Researcher: A tryptophan on a beta strand, with a tyrosine beside it and charged residues around, marks this site on an ArsR family transcriptional regulator from Actinomycetes.

The target sequence is: MSASAGLSPAATRDTQDLAKVLRVIADPVRLQLIALLADAPDQEACVCDLVEGTGLTQPTISHHLKKIHEVGLLDRERRGVWVYYRLRDGAMDAVAQQFSALGRPGA

The binder is a nanobody, and it starts as: QVQLQESGGGLVQAGGSLRLSCAASGNVDSRTPFGWYRQAPGKEREFVAGINVGGTAYADSVKGRFTISRDNAKNTVYLQMNSLKPEDTAVYYCAAWESRGGSEYWGQGTQVTVSS

This is the structural model for those sequences.
């Protein structure tokens, strides 16, 4: 019965998972970081690049990226001394599809 | 695939200078992160210097004496080592990391020996 694009087998779990994601991304800084990653080459950047692009401190950016990563929207990878974050292919589309499905009867 | 070849090592007296080069080929571009690492006999490999699009980073032990730079037209990364000390004696390795998947690549190393 769930028309969710997520992998959850039950509608109750789909809404709980979606709510976790929405709570995390309901933050203007986090949306800005997602947008910057989406526009970056290969949809990835190191924390150091995002400091320059936002003017925020590195601990602030790292905190936000960690929260976004924890809900499954980003991949994280160490490259030497730098940590890179990448927006997962299709992750935002999946959230959008789940959100849209809530507004439709019976899907 | 990335291939890395270091050069420029040798024997130098304390206080002297050397410039190491790391020629890169394969899947590299101006955004590829590079690093220099070193390993002295009986010790673990340690970070020396790194460069990516966001800038450079240095180990505390080399700040002010070593400079990393890159020439994107030649896909070559350099380590200028000034005011060398005997404790800088090591095999120096160049490293690079591919985007997506994070595969790491290493050169075979170049020996730097600093005598007193």
């Amino acid at each position: 019965m769930s028309a969710s694009a997520g992998l959850s087998p039950a509608a109750t779990r789909d809404t709980q998972d979606l709510a976790k994601v929405l709570r995390v991304i309901a933050d203007p800084v986090r949306l800005q970081l997602i947008a910057l990653l989406a526009d970056a080459p290969d949809q990835e950047a190191c924390v150091c690049d995002l400091v320059e692009g936002t003017g925020l401190t590195q601990p602030t950016i790292s905190h936000h990226l960690k929260k976004i990563h924890e809900v499954g929207l980003l991949d994280r990878e160490r490259r030497g001394v730098w940590v890179y974050y990448r927006l997962r292919d299709g992750a935002m589309d999946a959230v959008a599809q789940q959100f849209s499905a809530l507004g439709r009867p019976g899907a | 695939q990335v291939q890395l070849q270091e050069s420029g090592g040798g024997l130098v007296q304390a206080g002297g200078s050397l410039r190491l080069s790391c020629a890169a080929s394969g899947n590299v571009d101006s955004r590829t992160p590079f690093g220099w690492y070193r390993q002295a006999p009986g010790k673990e490999r340690e970070f020396v210097a790194g460069i990516n699009v966001g800038g450079t980073a240095y180990a505390d032990s080399v700040k002010g004496r070593f400079t990393i730079s890159r020439d994107n037209a030649k896909n070559t990364v350099y380590l200028q080592m000034n005011s060398l000390k005997p404790e800088d004696t090591a095999v120096y390795y160049c490293a690079a990391w591919e985007s997506r998947g994070g595969s790491e690549y290493w050169g075979q190393g170049t020996q730097v020996t600093v005598s007193s």

Modeller: All structures and binding outcomes here are computed, not measured. Numbering runs sequentially along each chain, without an antibody scheme. The binder's loops, CDR1, CDR2 and CDR3, gather around that tryptophan, target Trp82. Each round swaps binder residues in the best design so far, called the reference.

Researcher: In CDR2, Ile51 and Gly55 both graze target Trp82. How do Ile51 to Lys and Gly55 to Phe alter recognition?

Modeller: Predicted recognition worsens sharply, and no reliable pose emerges. Lysine may disturb hydrophobic packing in the nanobody, or the loop may need glycine's flexibility.

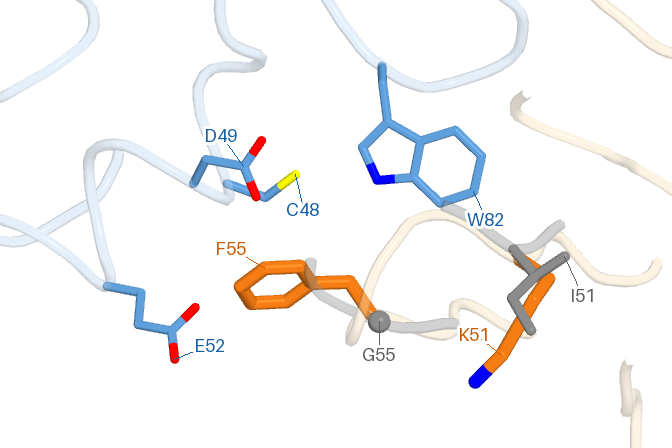
Ile51 to Lys and Gly55 to Phe, with old side chains gray, new ones orange, and target Cys48, Asp49, Glu52 and Trp82 blue. Each close-up shows one of several predicted models, with close polar atoms joined by dashes; some don't hold up in repeat predictions, and the text doesn't count them.

Researcher: Binder Asn52 rests on target Trp82 and hydrogen-bonds to Tyr84, while CDR3's Arg100 lies against the like-charged target Arg86. True or false: with Asn52 to Trp and Arg100 to Gln, it binds less well.

Modeller: True, it is predicted to bind far less well, and its placement is uncertain. Any relief of charge repulsion may be outweighed by crowding at position 52.

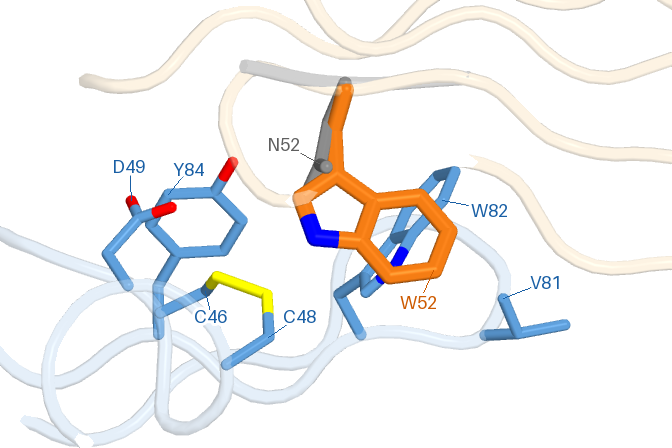
Asn52 to Trp, laid onto the earlier pose, near target Asp49, Trp82 and Tyr84.

Researcher: Suppose we take Asn52 to Ser, along with Ser99 to Lys, where the serine skims target Asp42, Glu44 and Arg79. Would this be a poorer binder?

Modeller: Yes, a poorer one in the prediction, without a dependable pose. Serine may be too short to keep asparagine's contacts, though the lysine could also be responsible.

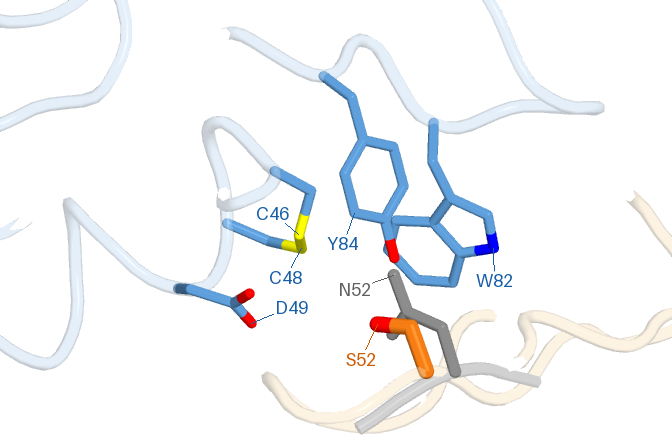
Asn52 to Ser near target Asp49, Trp82 and Tyr84.

Researcher: In CDR3, Gly102 makes a backbone hydrogen bond to target Glu77. How do Gly102 to Arg and, at that lightly touching serine, Ser99 to Pro alter the interaction?

Modeller: The modelled interaction is diminished, and the new contacts cannot be trusted. Both swaps restrict the backbone, which might reshape the loop.

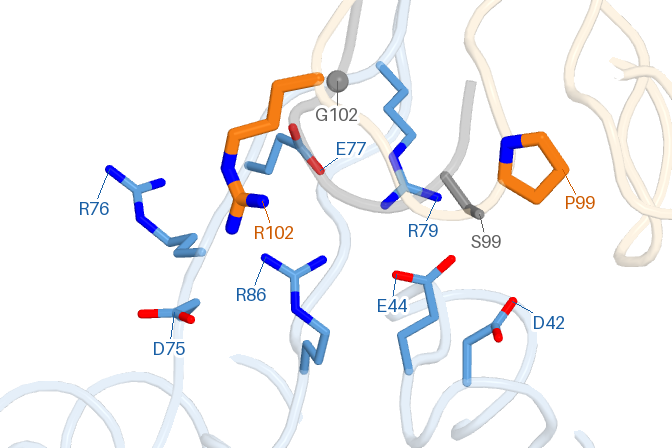
Ser99 to Pro and Gly102 to Arg, laid onto the earlier pose, near target Asp42, Glu77 and Arg79.

Researcher: What does Asn52 to Arg alone do to recognition, given asparagine's contacts with target Trp82 and Tyr84?

Modeller: Predicted recognition improves, and this becomes the reference. Arg52 lies against target Cys46 and Trp82 and forms a salt bridge with Asp49. The hydrogen bond to Tyr84 goes, as does binder Gly54's backbone bond to Asp49. Pairing a long, positive side chain with that aspartate probably more than repays the losses.

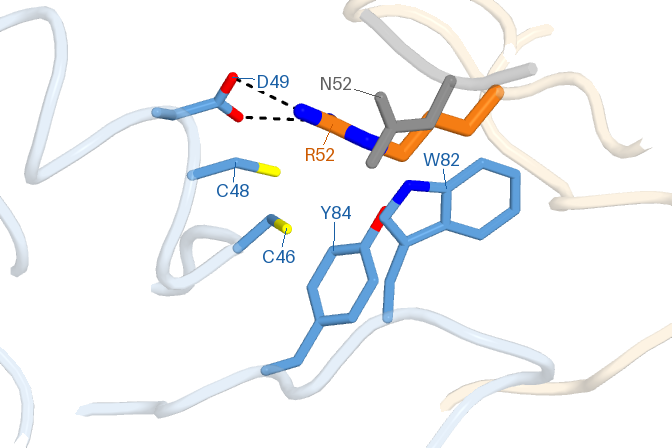
Asn52 to Arg near target Cys46, Asp49 and Trp82.

Researcher: Binder Ser99 now brushes target Glu44, Glu77, Arg79 and Arg86. True or false: Ser99 to Lys, with Arg52 to Phe at the salt bridge, weakens binding.

Modeller: True, computed binding is much weaker, with no convincing pose. Phenylalanine cannot pair with target Asp49, a plausible cause, although the lysine's share is unknown.

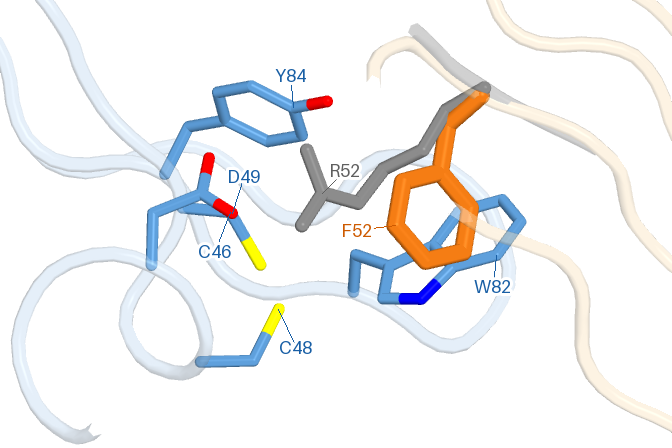
Arg52 to Phe, laid onto the earlier pose, near target Cys46, Asp49 and Trp82.

Researcher: Binder Gly101 and Gly102 both make backbone hydrogen bonds to target Glu77. Would Gly101 to Ser and Gly102 to Thr give a poorer binder?

Modeller: No, it is predicted to be about as good, so the reference stays. Both new residues only graze Glu77, but binder Arg52 gains a hydrogen bond to target Tyr84, and binder Ser99 bonds to target Asp42 and Glu44. The gains and losses may cancel.

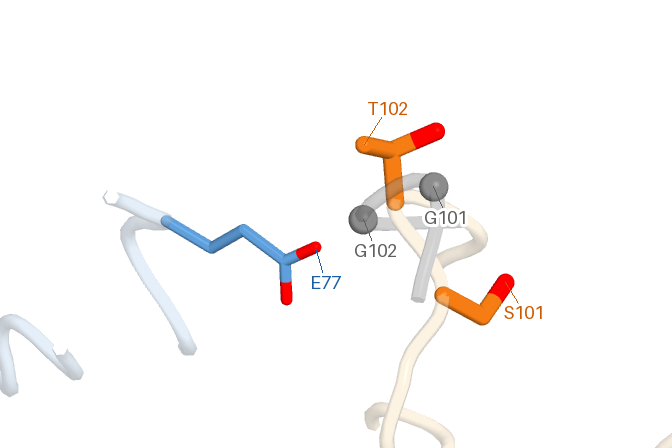
Gly101 to Ser and Gly102 to Thr near target Glu77.

Researcher: Also in CDR3, Glu98 lightly touches target Glu77 and Arg79, while Ser103 has no lasting contact. How do Glu98 to Pro and Ser103 to Gly alter the interaction?

Modeller: The computed interaction is enhanced, and both swaps carry forward. Pro98 makes no consistent contact, and Gly103 just reaches target Glu77. Binder Arg52 gains a hydrogen bond to target Tyr84, but binder Arg100 stops packing on target Arg86, and the bonds from binder Gly101 and Gly102 to Glu77 disappear. These contacts do not readily explain the gain; loop shape might.

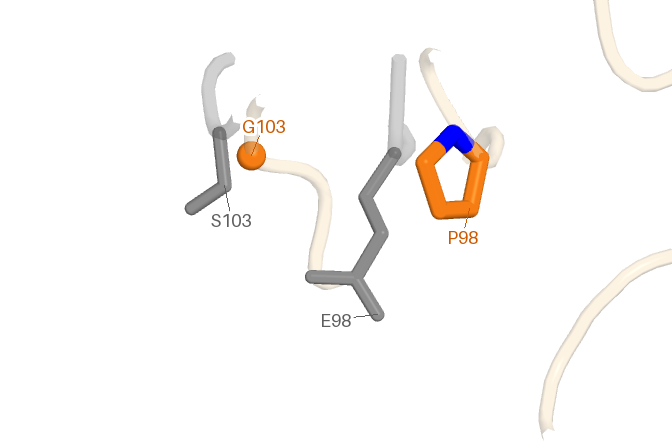
Glu98 to Pro and Ser103 to Gly, with no target residue near enough to draw.

Researcher: Binder Arg52 now engages target Cys46, Asp49, Trp82 and Tyr84, while its neighbour Ile51 still grazes Trp82. How do Ile51 to Tyr and Arg52 to Phe affect recognition?

Modeller: Predicted recognition is far worse, and no pose is credible. Phenylalanine again accompanies a large loss, now with a different partner, which casts suspicion on removing the arginine.

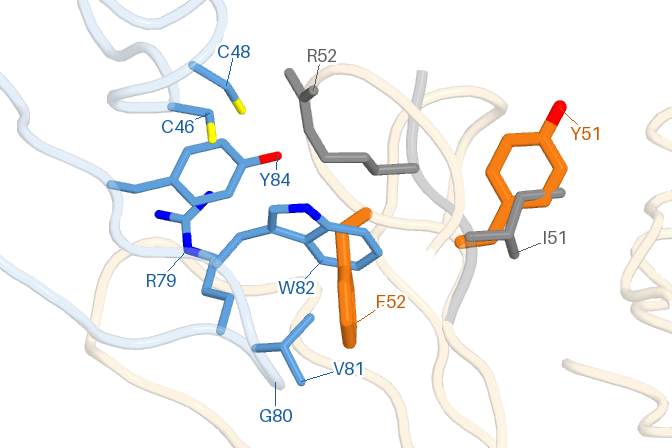
Ile51 to Tyr and Arg52 to Phe, laid onto the earlier pose, near target Cys46, Trp82 and Tyr84.

Researcher: True or false: changing only that residue, Arg52 to Ile, leaves binding weaker than the reference's.

Modeller: True, far weaker by prediction, with the placement unresolved. This isolates position 52. A short, branched hydrocarbon presumably replaces neither arginine's reach nor its charge.

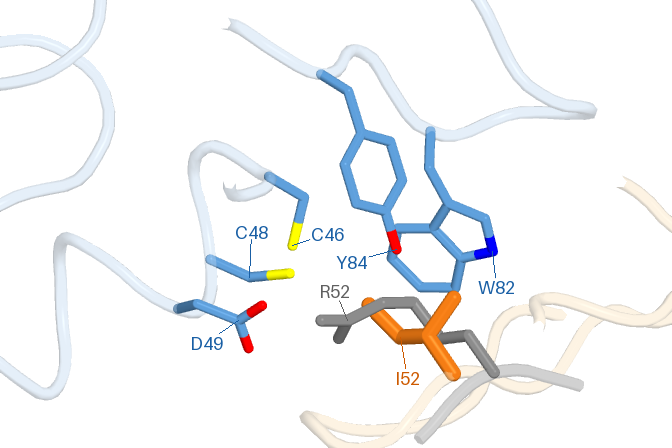
Arg52 to Ile near target Asp49, Trp82 and Tyr84.

Researcher: Binder Gly50 has marginal contact with target Trp82. Suppose Gly50 to Asn comes with Arg52 to Tyr at the salt bridge. Is the binder poorer?

Modeller: Yes, it is expected to be much poorer, and it finds no clear pose. Tyrosine lacks the positive charge, and asparagine may crowd the target's tryptophan.

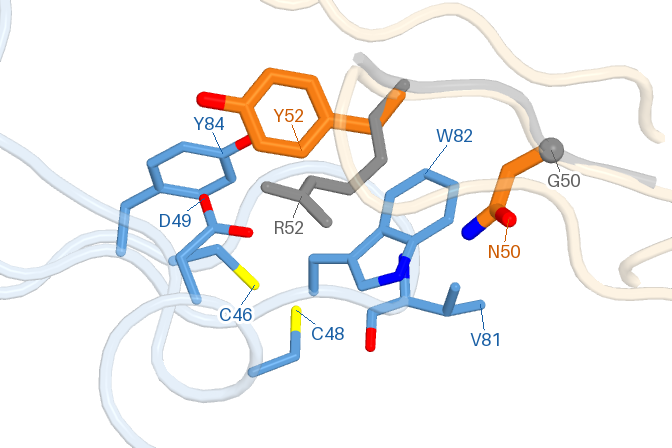
Gly50 to Asn and Arg52 to Tyr, laid onto the earlier pose, near target Asp49, Val81 and Trp82.

Researcher: CDR3's Trp97 lies against target Arg79 and Gly80. How does Trp97 to Tyr, with the same Arg52 to Tyr, alter the interaction?

Modeller: The modelled interaction is greatly diminished, with no trustworthy arrangement. The smaller ring may cover less of the target, but losing Arg52 could account for the result by itself.

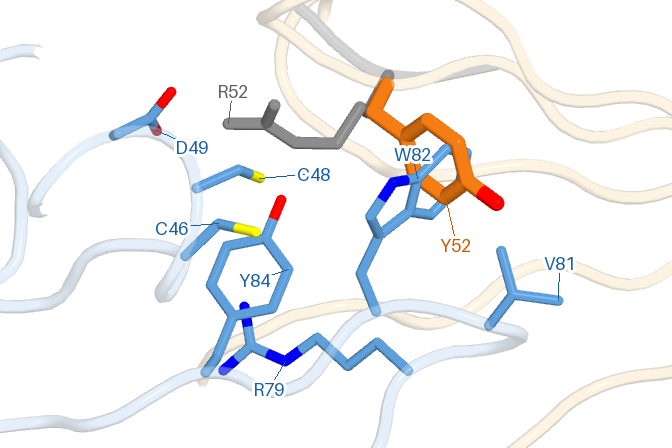
Arg52 to Tyr, laid onto the earlier pose, near target Asp49, Arg79 and Trp82.

Researcher: Binder Thr56 skims target Trp82. What happens to recognition when Arg52 to Tyr is paired with Thr56 to Ser?

Modeller: Predicted recognition worsens greatly. Ser56 still skims Trp82, and binder Arg100 returns to target Arg86. Tyr52 sits against target Cys46, Asp49 and Trp82, even hydrogen-bonding to Asp49. Since the other swap is mild, this suggests that a neutral hydrogen bond is a poor substitute for the salt bridge.

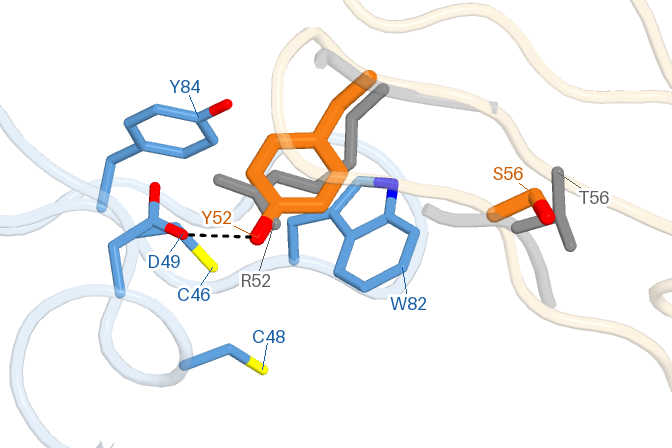
Arg52 to Tyr and Thr56 to Ser near target Cys46, Asp49 and Trp82.

Researcher: CDR1's Arg31 rests on target Pro41 and forms a salt bridge with Asp42, while binder Gly55 grazes target Trp82. True or false: Arg31 to Lys with Gly55 to Ile weakens binding.

Modeller: True, predicted binding falls steeply. Lys31 hardly reaches Asp42, and Ile55 only brushes target Cys48, Asp49 and Trp82, although binder Arg100 and Gly101 regain their contacts with target Arg86 and Glu77, respectively. The lost salt bridge or the lost glycine flexibility could be to blame.

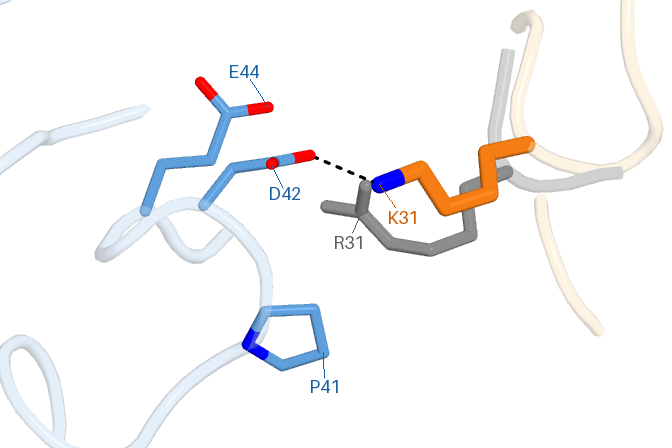
Arg31 to Lys near target Pro41, Asp42 and Glu44.

Researcher: CDR1's Pro33 nestles against target Arg79, Trp82 and Tyr84. Would Pro33 to Lys make a poorer binder?

Modeller: Yes, a far poorer one as modelled, lacking a reliable pose. A long, positive side chain probably fits badly in this snug aromatic spot beside an arginine.

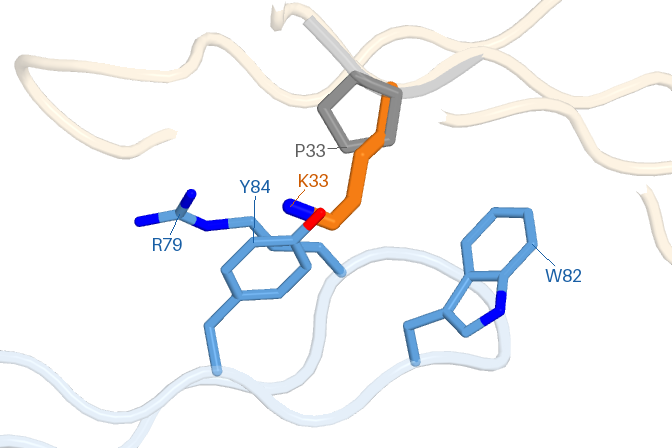
Pro33 to Lys, laid onto the earlier pose, near target Arg79, Trp82 and Tyr84.

Researcher: Binder Ile51 and Thr56 both sit at the fringe of target Trp82. How do Ile51 to Gln and Thr56 to Ile alter the interaction?

Modeller: The computed interaction is diminished. Both still touch Trp82 only lightly, but binder Arg52 loses its hydrogen bond to target Tyr84. These neighbours may help position the arginine.

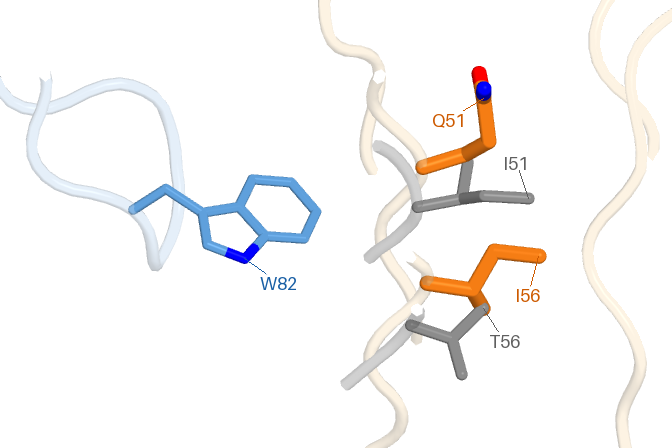
Ile51 to Gln and Thr56 to Ile near target Trp82.

Researcher: Binder Arg31 and Arg52 pair with target Asp42 and Asp49, respectively. How do Arg31 to Val and Arg52 to Ser change recognition?

Modeller: Predicted recognition is much worse, and the pose is uncertain. Neither replacement can form a salt bridge, the likely reason, though their effects cannot be separated.

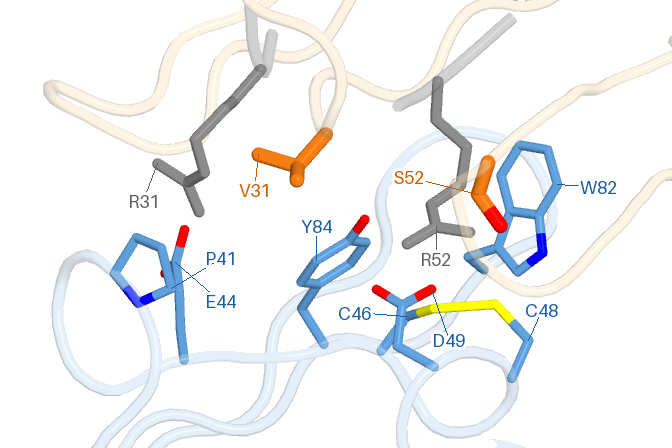
Arg31 to Val and Arg52 to Ser near target Pro41, Asp49 and Trp82.

Researcher: Binder Pro33 sits against target Arg79, Trp82 and Tyr84, and binder Gly101 has no stable contact. True or false: Pro33 to Val with Gly101 to Pro weakens binding.

Modeller: False; it is predicted to bind better, and both swaps join the reference. Val33 keeps the same partners, Pro101 has no lasting contact, and binder Ser99 gains a backbone hydrogen bond to target Arg86. Valine may fill the space better, or proline may steady CDR3; neither earns the credit alone.

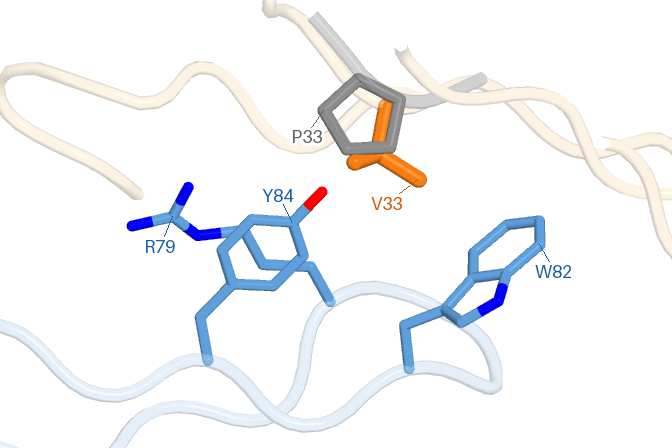
Pro33 to Val near target Arg79, Trp82 and Tyr84.

Researcher: Binder Arg31 still meets target Pro41 and Asp42, and binder Gly50 grazes target Trp82. Suppose Arg31 to Lys and Gly50 to Gln are present. Is the binder poorer?

Modeller: Yes, poorer by prediction. Lys31 keeps the salt bridge but leaves Pro41. Gln50 hydrogen-bonds to the backbone of target Arg79 and Val81 and presses against Gly80, Val81 and Trp82. Those added contacts do not explain the loss; burying a polar side chain or giving up the Pro41 packing might.

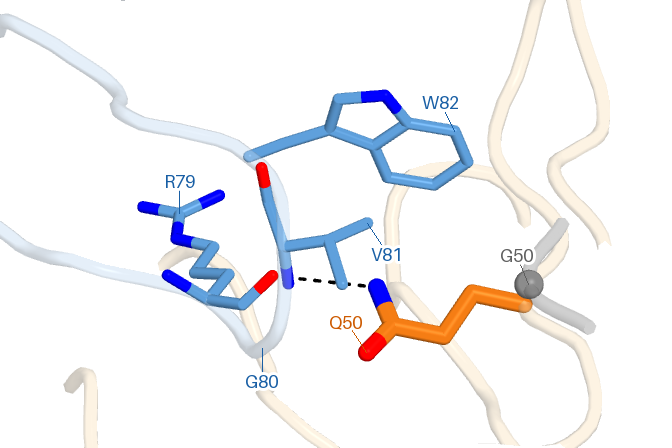
Gly50 to Gln near target Arg79, Gly80, Val81 and Trp82.

Researcher: Which design comes out best overall?

Modeller: The one carrying Pro33 to Val, Asn52 to Arg, Glu98 to Pro, Gly101 to Pro and Ser103 to Gly. It is predicted to bind far better than the start, with moderate confidence in its interface.

Its sequence is: QVQLQESGGGLVQAGGSLRLSCAASGNVDSRTVFGWYRQAPGKEREFVAGIRVGGTAYADSVKGRFTISRDNAKNTVYLQMNSLKPEDTAVYYCAAWPSRPGGEYWGQGTQVTVSS

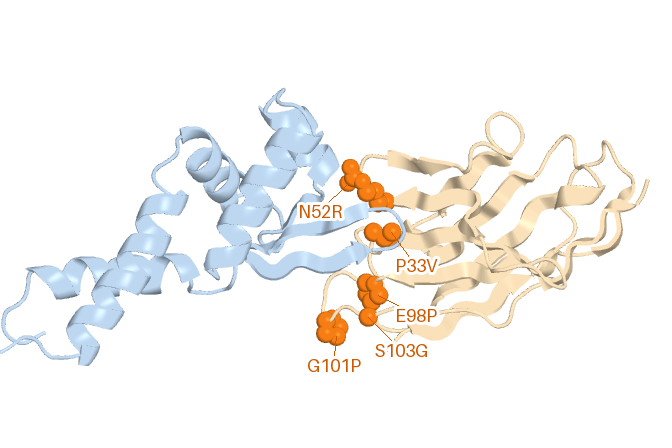
The whole final complex, with the target pale blue, the binder pale orange and side chains that differ from the start as orange spheres.

Researcher: What does this target want from a binder?

Modeller: The predictions favor packing around target Trp82, flanked by salt bridges. The clearest preference is arginine at binder position 52, lying along target Cys46, Cys48 and Trp82 and pairing with Asp49. Binder position 33 suits a compact nonpolar residue, valine or proline, against target Arg79, Trp82 and Tyr84. Binder Arg31 seems worth keeping for target Pro41 and Asp42, though it is never swapped alone.

Binder Phe47, Ala57 and Trp97 complete the packing along target Arg79 to Trp82, but their individual importance is untested. In CDR3, Ser99 and Arg100 meet target Arg86, and the favored designs carry proline at 98, or at both 98 and 101, perhaps for loop shape.

The predictions argue against neutral replacements for binder Arg52 and against lysine at 33. More tentatively, since those swaps come in pairs, they discourage replacing binder Ile51 or enlarging Gly50 and Gly55.